The starting design is a nanobody (VHH) against a DUF3806 domain-containing protein from Cellulomonas.

Target sequence: MPLFRRTPRPTDGSVVPTPHGPAGAEHVDAEPVLASLNAAELVWTAQQRALVEELCDGSLDAQAVGDLFDRVQATWRATDDRPDPEPLVNAFGVALGDLLVQRVPGLAWASRTDGSGTQLVLTHPTGGLLLFPITAVGDEWGAAPERWFVATVHRSAGTALATLAAGQPEAGTPAGTEAPPA

Starting nanobody: EVQLVESGGGVVQPGGSLRLSCAASGFFVFLSGLYWYRQAAGIERELIASIFVDGSTNYVKSVKGRFTISRDNSENTMYLQMNSLRAEDTGLYYCAKKKGNSPMPSDDGDEDNLYWGQGTLVTVSS

Structure prediction before any mutation:
Amino acid sequence: MPLFRRTPRPTDGSVVPTPHGPAGAEHVDAEPVLASLNAAELVWTAQQRALVEELCDGSLDAQAVGDLFDRVQATWRATDDRPDPEPLVNAFGVALGDLLVQRVPGLAWASRTDGSGTQLVLTHPTGGLLLFPITAVGDEWGAAPERWFVATVHRSAGTALATLAAGQPEAGTPAGTEAPPA
Amino acid sequence: EVQLVESGGGVVQPGGSLRLSCAASGFFVFLSGLYWYRQAAGIERELIASIFVDGSTNYVKSVKGRFTISRDNSENTMYLQMNSLRAEDTGLYYCAKKKGNSPMPSDDGDEDNLYWGQGTLVTVSS
Repeated sequence: MPLFRRTPRPTDGSVVPTPHGPAGAEHVDAEPVLASLNAAELVWTAQQRALVEELCDGSLDAQAVGDLFDRVQATWRATDDRPDPEPLVNAFGVALGDLLVQRVPGLAWASRTDGSGTQLVLTHPTGGLLLFPITAVGDEWGAAPERWFVATVHRSAGTALATLAAGQPEAGTPAGTEAPPA
Repeated sequence: EVQLVESGGGVVQPGGSLRLSCAASGFFVFLSGLYWYRQAAGIERELIASIFVDGSTNYVKSVKGRFTISRDNSENTMYLQMNSLRAEDTGLYYCAKKKGNSPMPSDDGDEDNLYWGQGTLVTVSS
């Protein structure tokens, strides 16, 4: 499952803005509402961070957390009395989201509420980005190949940055003679 | 925050049984090496049982065959089943977890690098 919400776009080149939502699904919909995290959500996310911090032996960079993810998934698969993976999915999902927030300027946690309930997401104030890091970890749990987590951090950050660049107002000012600094 | 809470201690007659529990929060039991220690009056705490991440166990000679360490990963809880109790088993029983992501329990009793519970008292008397 991709980290980004899957919303099919028209293939015809005619761009008609479509409200984001599950294509073709009939359900009781309220318009999605995005809000800053409330106090309970902030406490909950801090608890998830603490679980990953306890497991890591130092740095919480993408490589260290990715190596941890690989080991924890392998241990979980090998355990005869496997616990419910949901607490692990939550912990690594928050870790994935945090690593993306660090890499994508302006990206932030938000609470998204619709007719099916509330979930924590990543969004950007300019719009055009809605990421579901906890769902992404959950979809891959138990079957993720080695290095999937660290690869997902880098790929998703790259895709998010490209999406934001494509959504910028036209840069009609010619760049001087200089490309990006060295 | 890492927390360990022991329960199940009490007064039993010699030959009796008790089951101690260690409820864990702030970490995952199935990913941790965990220990039981005991402390008799006037004696330093001693490691008596270990359970490793792979589920293997280790016991000191004085309890081997009478005590069984186990865990319930779905309840995030470790247990010590104590059978054939004797007066010399009287003491304060602690569960413990090594700080950090250490791959092995310490056999040398590196107590400065453990998270500890508050202990549960076991009294074996007639």

Residues are numbered sequentially along each chain, not by an antibody scheme. All structures, and every verdict on binding, are computed rather than measured.

The nanobody sits on a mostly helical surface. In CDR1, F28, F30 and L31 cover a largely hydrophobic patch that includes target L51, L55, V72, W76 and L88. CDR3 brings N101 against target L55, while binder V2, K97 and Y115 gather around target E54. Framework N73 hydrogen-bonds through its backbone to target D81, a loop residue that also lies near the like-charged binder D72. Each mutant is made from, and compared with, the best design so far, called the parent.

## N101I

In CDR3, N101 rests on target L55 and makes a backbone hydrogen bond to target D57. With isoleucine here, computed binding goes up, and the mutant becomes the parent. I101 gives up the hydrogen bond but reaches target L68 and R71 as well as L55. A nonpolar side chain probably suits the two leucines and the arginine's aliphatic stem better than an amide does.

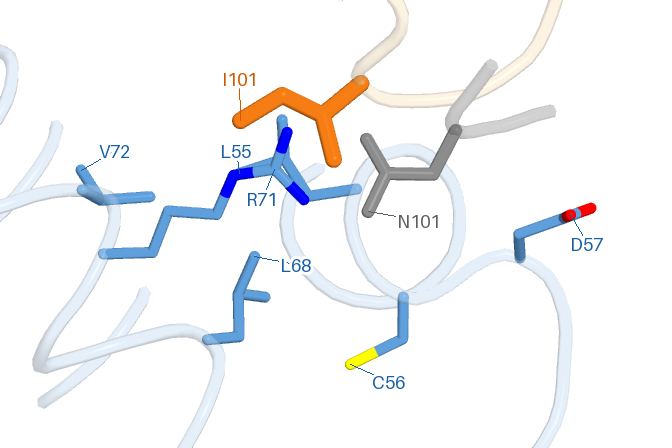
N101I, with the old side chain in gray, the new one in orange, and target residues including L55, D57, L68 and R71 in blue. Dashes in these pictures mark polar contacts in a single prediction; the discussion ignores those that don't recur across predictions.

## F30N/K99Q

F30 in CDR1 nestles among target T75, W76, P83 and L88, while K99 in CDR3 only grazes target E54. The mutant is predicted to bind far worse, and it cannot be placed reliably on the target. Losing the well-packed ring is the likelier cause, though the two mutations are not separated.

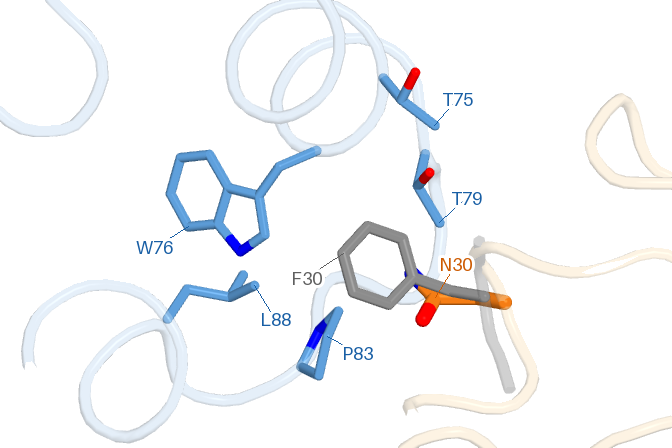
F30N laid onto the parent's pose, with target T75, W76, P83 and L88.

## I101F/G109P

Both positions are in CDR3: I101 contacts target L55, L68 and R71, and G109 has no consistent partner. Together the mutations are predicted to stabilize the complex, and both are kept. F101 retains the isoleucine's contacts and adds target V72, while P109 stays off the interface. The ring may fill the hydrophobic site more fully, or the proline may stiffen the loop.

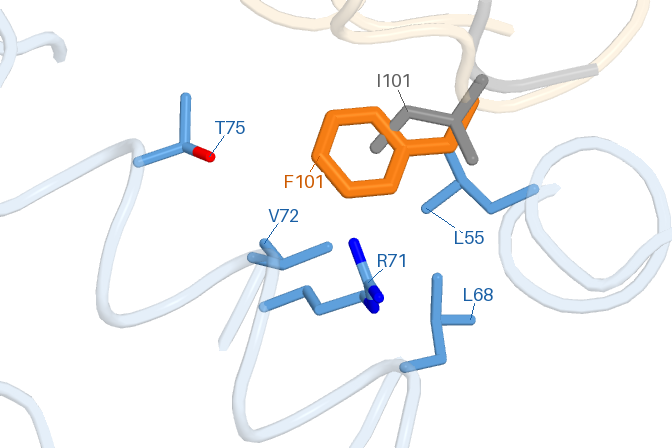
I101F among target L55, L68, R71, V72 and T75.

## F30W/G33N

These CDR1 mutations replace F30, seated against target T75, W76, P83 and L88, and G33, which makes no lasting contact. Computed binding drops sharply. W30 keeps only target P83, N33 finds no partner, and binder N73 loses its hydrogen bonds to target D81. Tryptophan may be too bulky for the site, although a side chain at position 33 could also distort the loop.

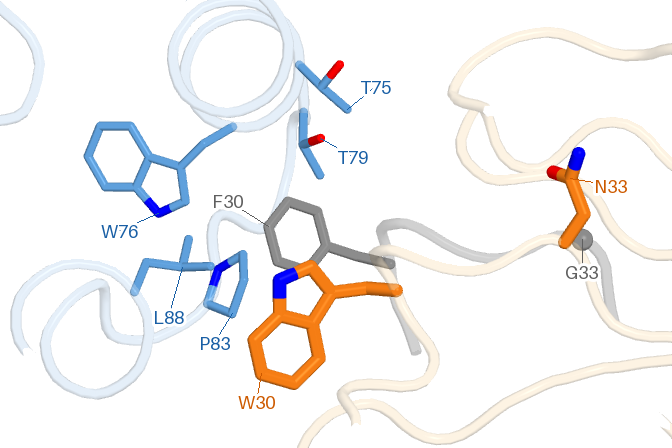
F30W/G33N with target T75, W76, T79, P83 and L88.

## F28L

F28 in CDR1 lies against target L51, L55, P87 and L88. Leucine is predicted to destabilize the complex severely, and no dependable binding pose emerges. Since leucine is also hydrophobic, this site appears to need the size or flat shape of the ring as well as a nonpolar surface.

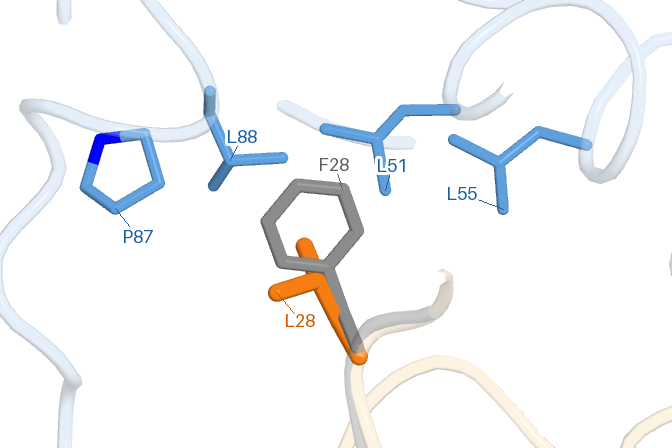
F28L laid onto the parent's pose, with target L51, L55, P87 and L88.

## F27W

F27, also in CDR1, makes only glancing contact with target L51 and E54. The tryptophan mutant is predicted to bind much worse. Yet W27 packs against target L51, E54 and L55, binder F101 gains target T75, and binder Y115 packs and hydrogen-bonds with target E54. The contacts do not explain the loss.

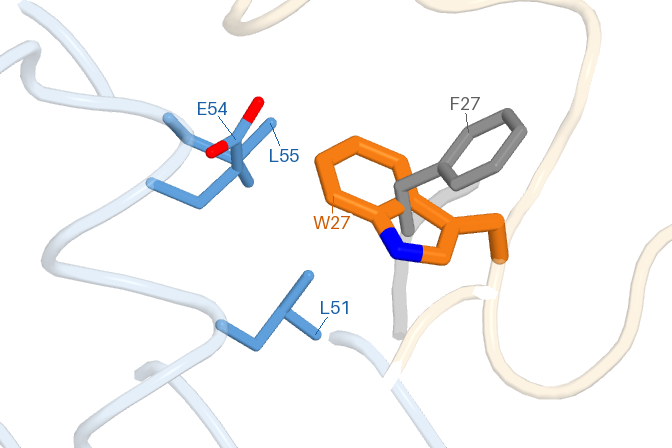
F27W beside target L51, E54 and L55.

## F30W/G33Q

Tryptophan again replaces binder F30 at target T75, W76, P83 and L88, now with glutamine at the noncontacting binder G33. Computed binding goes down steeply. W30 holds target W76, P83 and L88, and Q33 makes no stable contact. The nanobody shifts, taking its F28 off target L55 and breaking its N73 backbone hydrogen bond to target D81. Added bulk at either position may push CDR1 out of register.

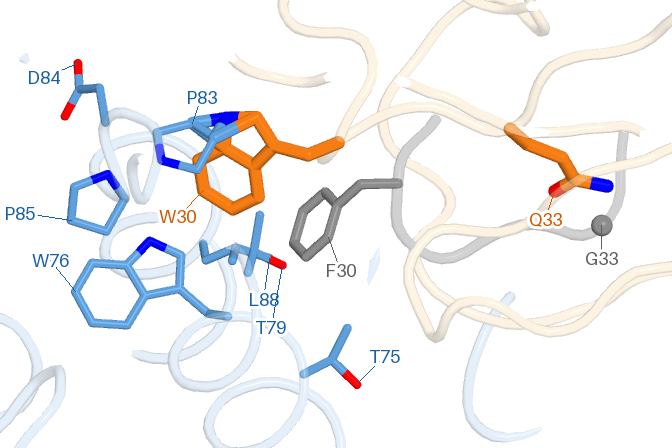
F30W/G33Q with target T75, W76, P83 and L88.

## G26W/V53T

G26 in CDR1 brushes target L51, and V53 in CDR2 lightly touches target T75. The pair is predicted to destabilize the complex greatly. W26 reaches target Q47 and A50, while T53 remains as peripheral as the valine. These contacts offer no clear cause, but replacing glycine may strain the start of CDR1.

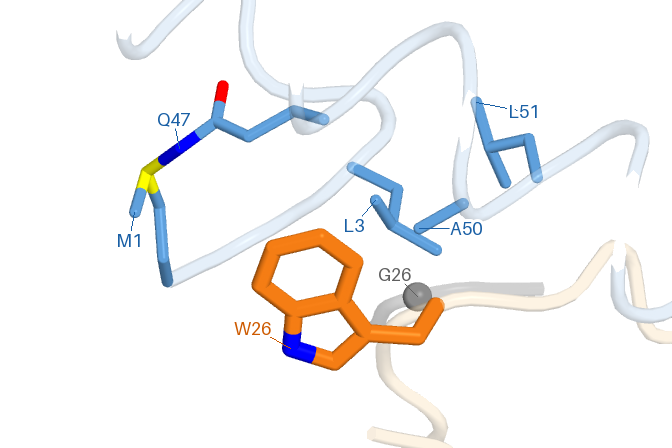
G26W near target Q47, A50 and L51.

## F27H/F101E

Binder F27 skims target L51 and E54, whereas binder F101 sits among target L55, L68, R71 and V72. This mutant is predicted to bind far worse, and its placement on the target is uncertain. Burying a carboxylate among leucines would probably be costly, though the histidine may contribute too.

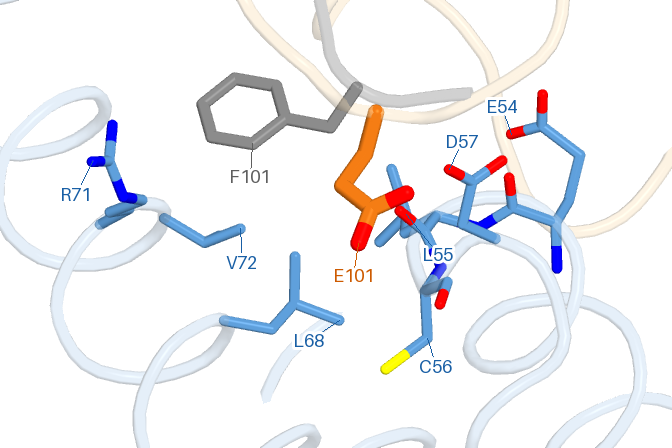
F101E laid onto the parent's pose, with target L55, L68, R71 and V72.

## F28L/F30W

Two CDR1 rings change together: F28, on target L51, L55, P87 and L88, and F30, on target T75, W76, P83 and L88. Computed binding falls far below the parent's, and no well-defined complex is found. F28L alone causes a large drop, so this says little about W30 except that it does not compensate.

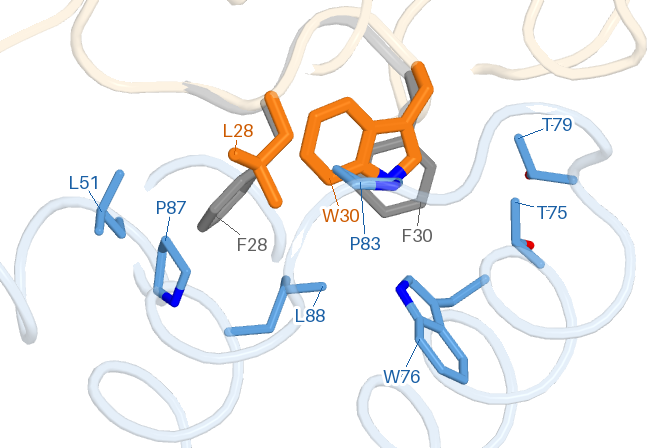
F28L/F30W laid onto the parent's pose, with target L51, W76, P83, P87 and L88.

## S106D/Y115R

In the parent's CDR3, S106 has no regular contact with the target and Y115 only just meets target E54. The mutant is predicted to bind better and becomes the parent. R115 lies along target E54 and forms a salt bridge with it. Binder G100 gains a backbone-to-backbone hydrogen bond with the same residue, and binder F101 trades target V72 for T75. Charge pairing is a plausible reason for the gain, but D106, though still off the interface, may help indirectly.

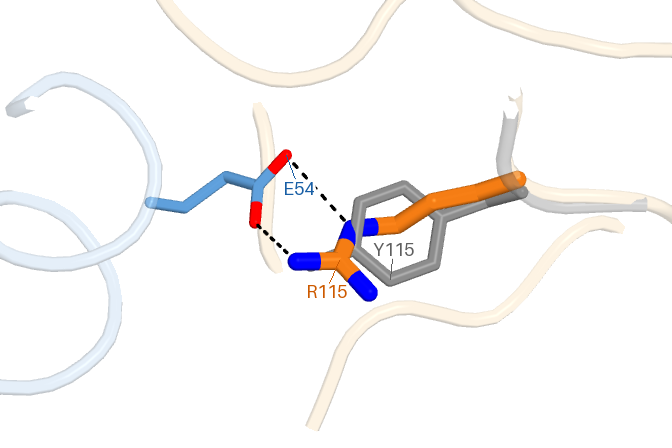
Y115R beside target E54.

## P103D/R115Y

P103 in CDR3 makes no persistent contact, and binder R115 holds its salt bridge to target E54. With both replaced, computed binding is about unchanged, and the parent stays. D103 forms a salt bridge with target R71, while Y115 hardly engages target E54. Binder G100 loses its hydrogen bond, and binder F101 returns from target T75 to V72. One salt bridge may offset the other, or neither may matter much.

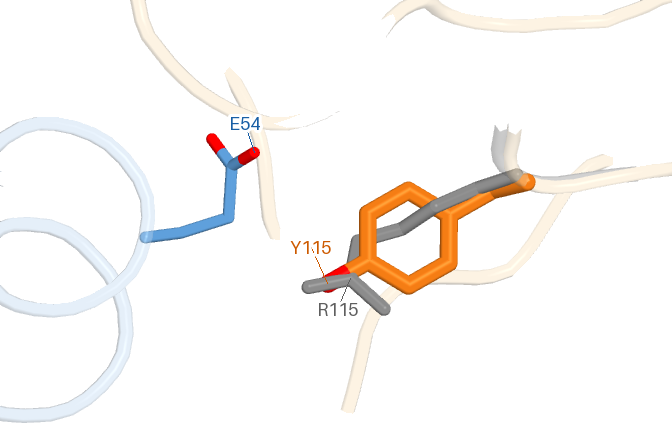
R115Y beside target E54.

## G26S

G26 in CDR1 sits at the fringe of the interface, near target L51 and E54. Serine sends computed binding sharply down. S26 still grazes target L51 and binder F101 picks up target V72, but binder N73 no longer packs against target D81 and P83. With both a small and a large replacement faring poorly, the loop may rely on a backbone shape that favors glycine.

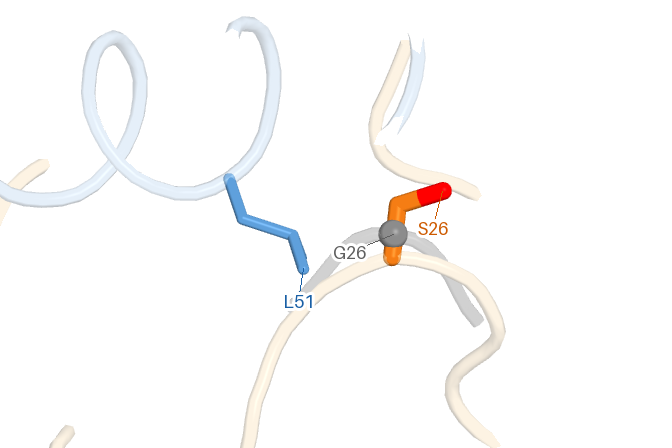
G26S next to target L51.

## F30Y/R115Y

Tyrosines replace binder F30, which contacts target T75, W76, P83 and L88, and binder R115, which pairs with target E54. The complex is predicted to be strongly destabilized, and no trustworthy pose is obtained. R115Y is tolerated alongside P103D, so suspicion falls on the Y30 hydroxyl in a snug, mostly nonpolar site. However, this mutant also lacks D103 to make up for the lost salt bridge.

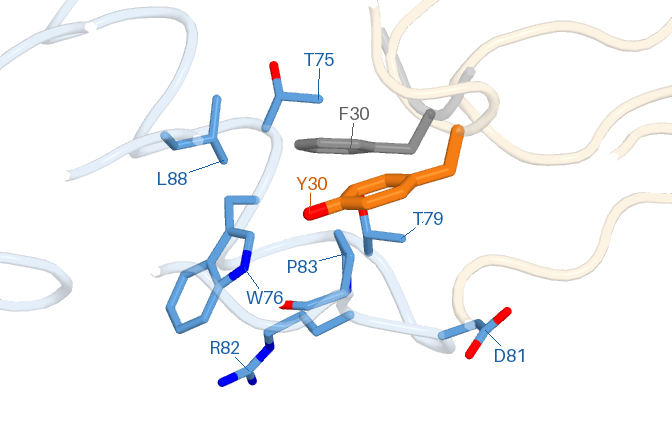
F30Y laid onto the parent's pose, with target T75, W76, P83 and L88.

## K99Q/F101E

In CDR3, K99 has marginal contact with target E54. Binder F101 rests against target L55, L68, R71 and T75 and shares a backbone hydrogen bond with that L55. The mutant is predicted to bind much worse. The nanobody moves, neither new residue holds a contact, and binder G100 and R115 lose their hydrogen bond and packing, respectively, with target E54. A charge at the hydrophobic site is again the likely cause, although K99Q is never tested alone.

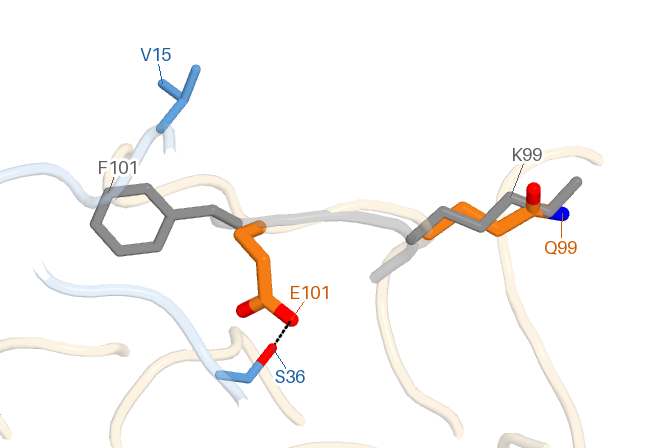
K99Q/F101E, with the parent laid onto the mutant's pose and target V15 and S36 drawn.

## The resulting design

The best design overall is the S106D/Y115R mutant, which differs from the start by N101F/S106D/G109P/Y115R. It is predicted to bind far better than the start, and its interface is modelled with confidence.

Final sequence: EVQLVESGGGVVQPGGSLRLSCAASGFFVFLSGLYWYRQAAGIERELIASIFVDGSTNYVKSVKGRFTISRDNSENTMYLQMNSLRAEDTGLYYCAKKKGFSPMPDDDPDEDNLRWGQGTLVTVSS

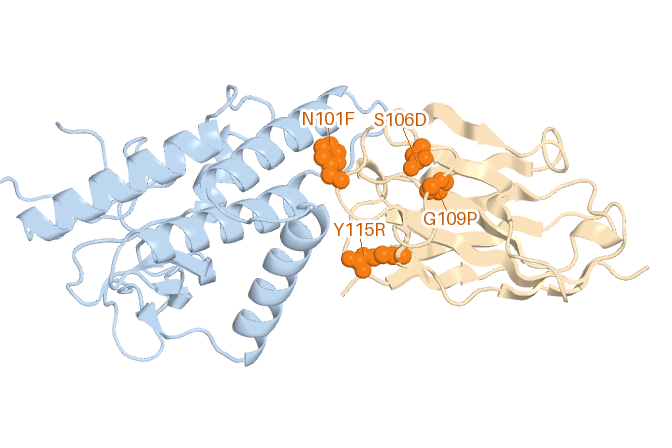
The whole final complex, with the target in pale blue, the binder in pale orange and the side chains of N101F/S106D/G109P/Y115R as orange spheres.

The predictions favor a hydrophobic core of three binder phenylalanines: F28 on target L51, P87 and L88; F30 on target T75, W76, P83 and L88; and F101 on target L55, L68, R71 and T75. Binder L31 adds packing on target L55, V72 and T75. Single mutations support the ring at 28 and a nonpolar residue at 101, while the case for F30 rests on double mutants.

Around this core, the favored design meets target E54 with the positive charges of K97 and R115, and target D81 with hydrogen bonds from N73. Position 115 is more flexible, since tyrosine paired with D103 does about as well.

On the binder, the predictions argue against replacing G26, enlarging F27, shrinking F28, making position 30 bulkier or more polar, and putting a negative charge at 101. Every mutant that alters CDR1 is predicted to bind far worse, even when it adds contacts, and all the computed gains come from CDR3.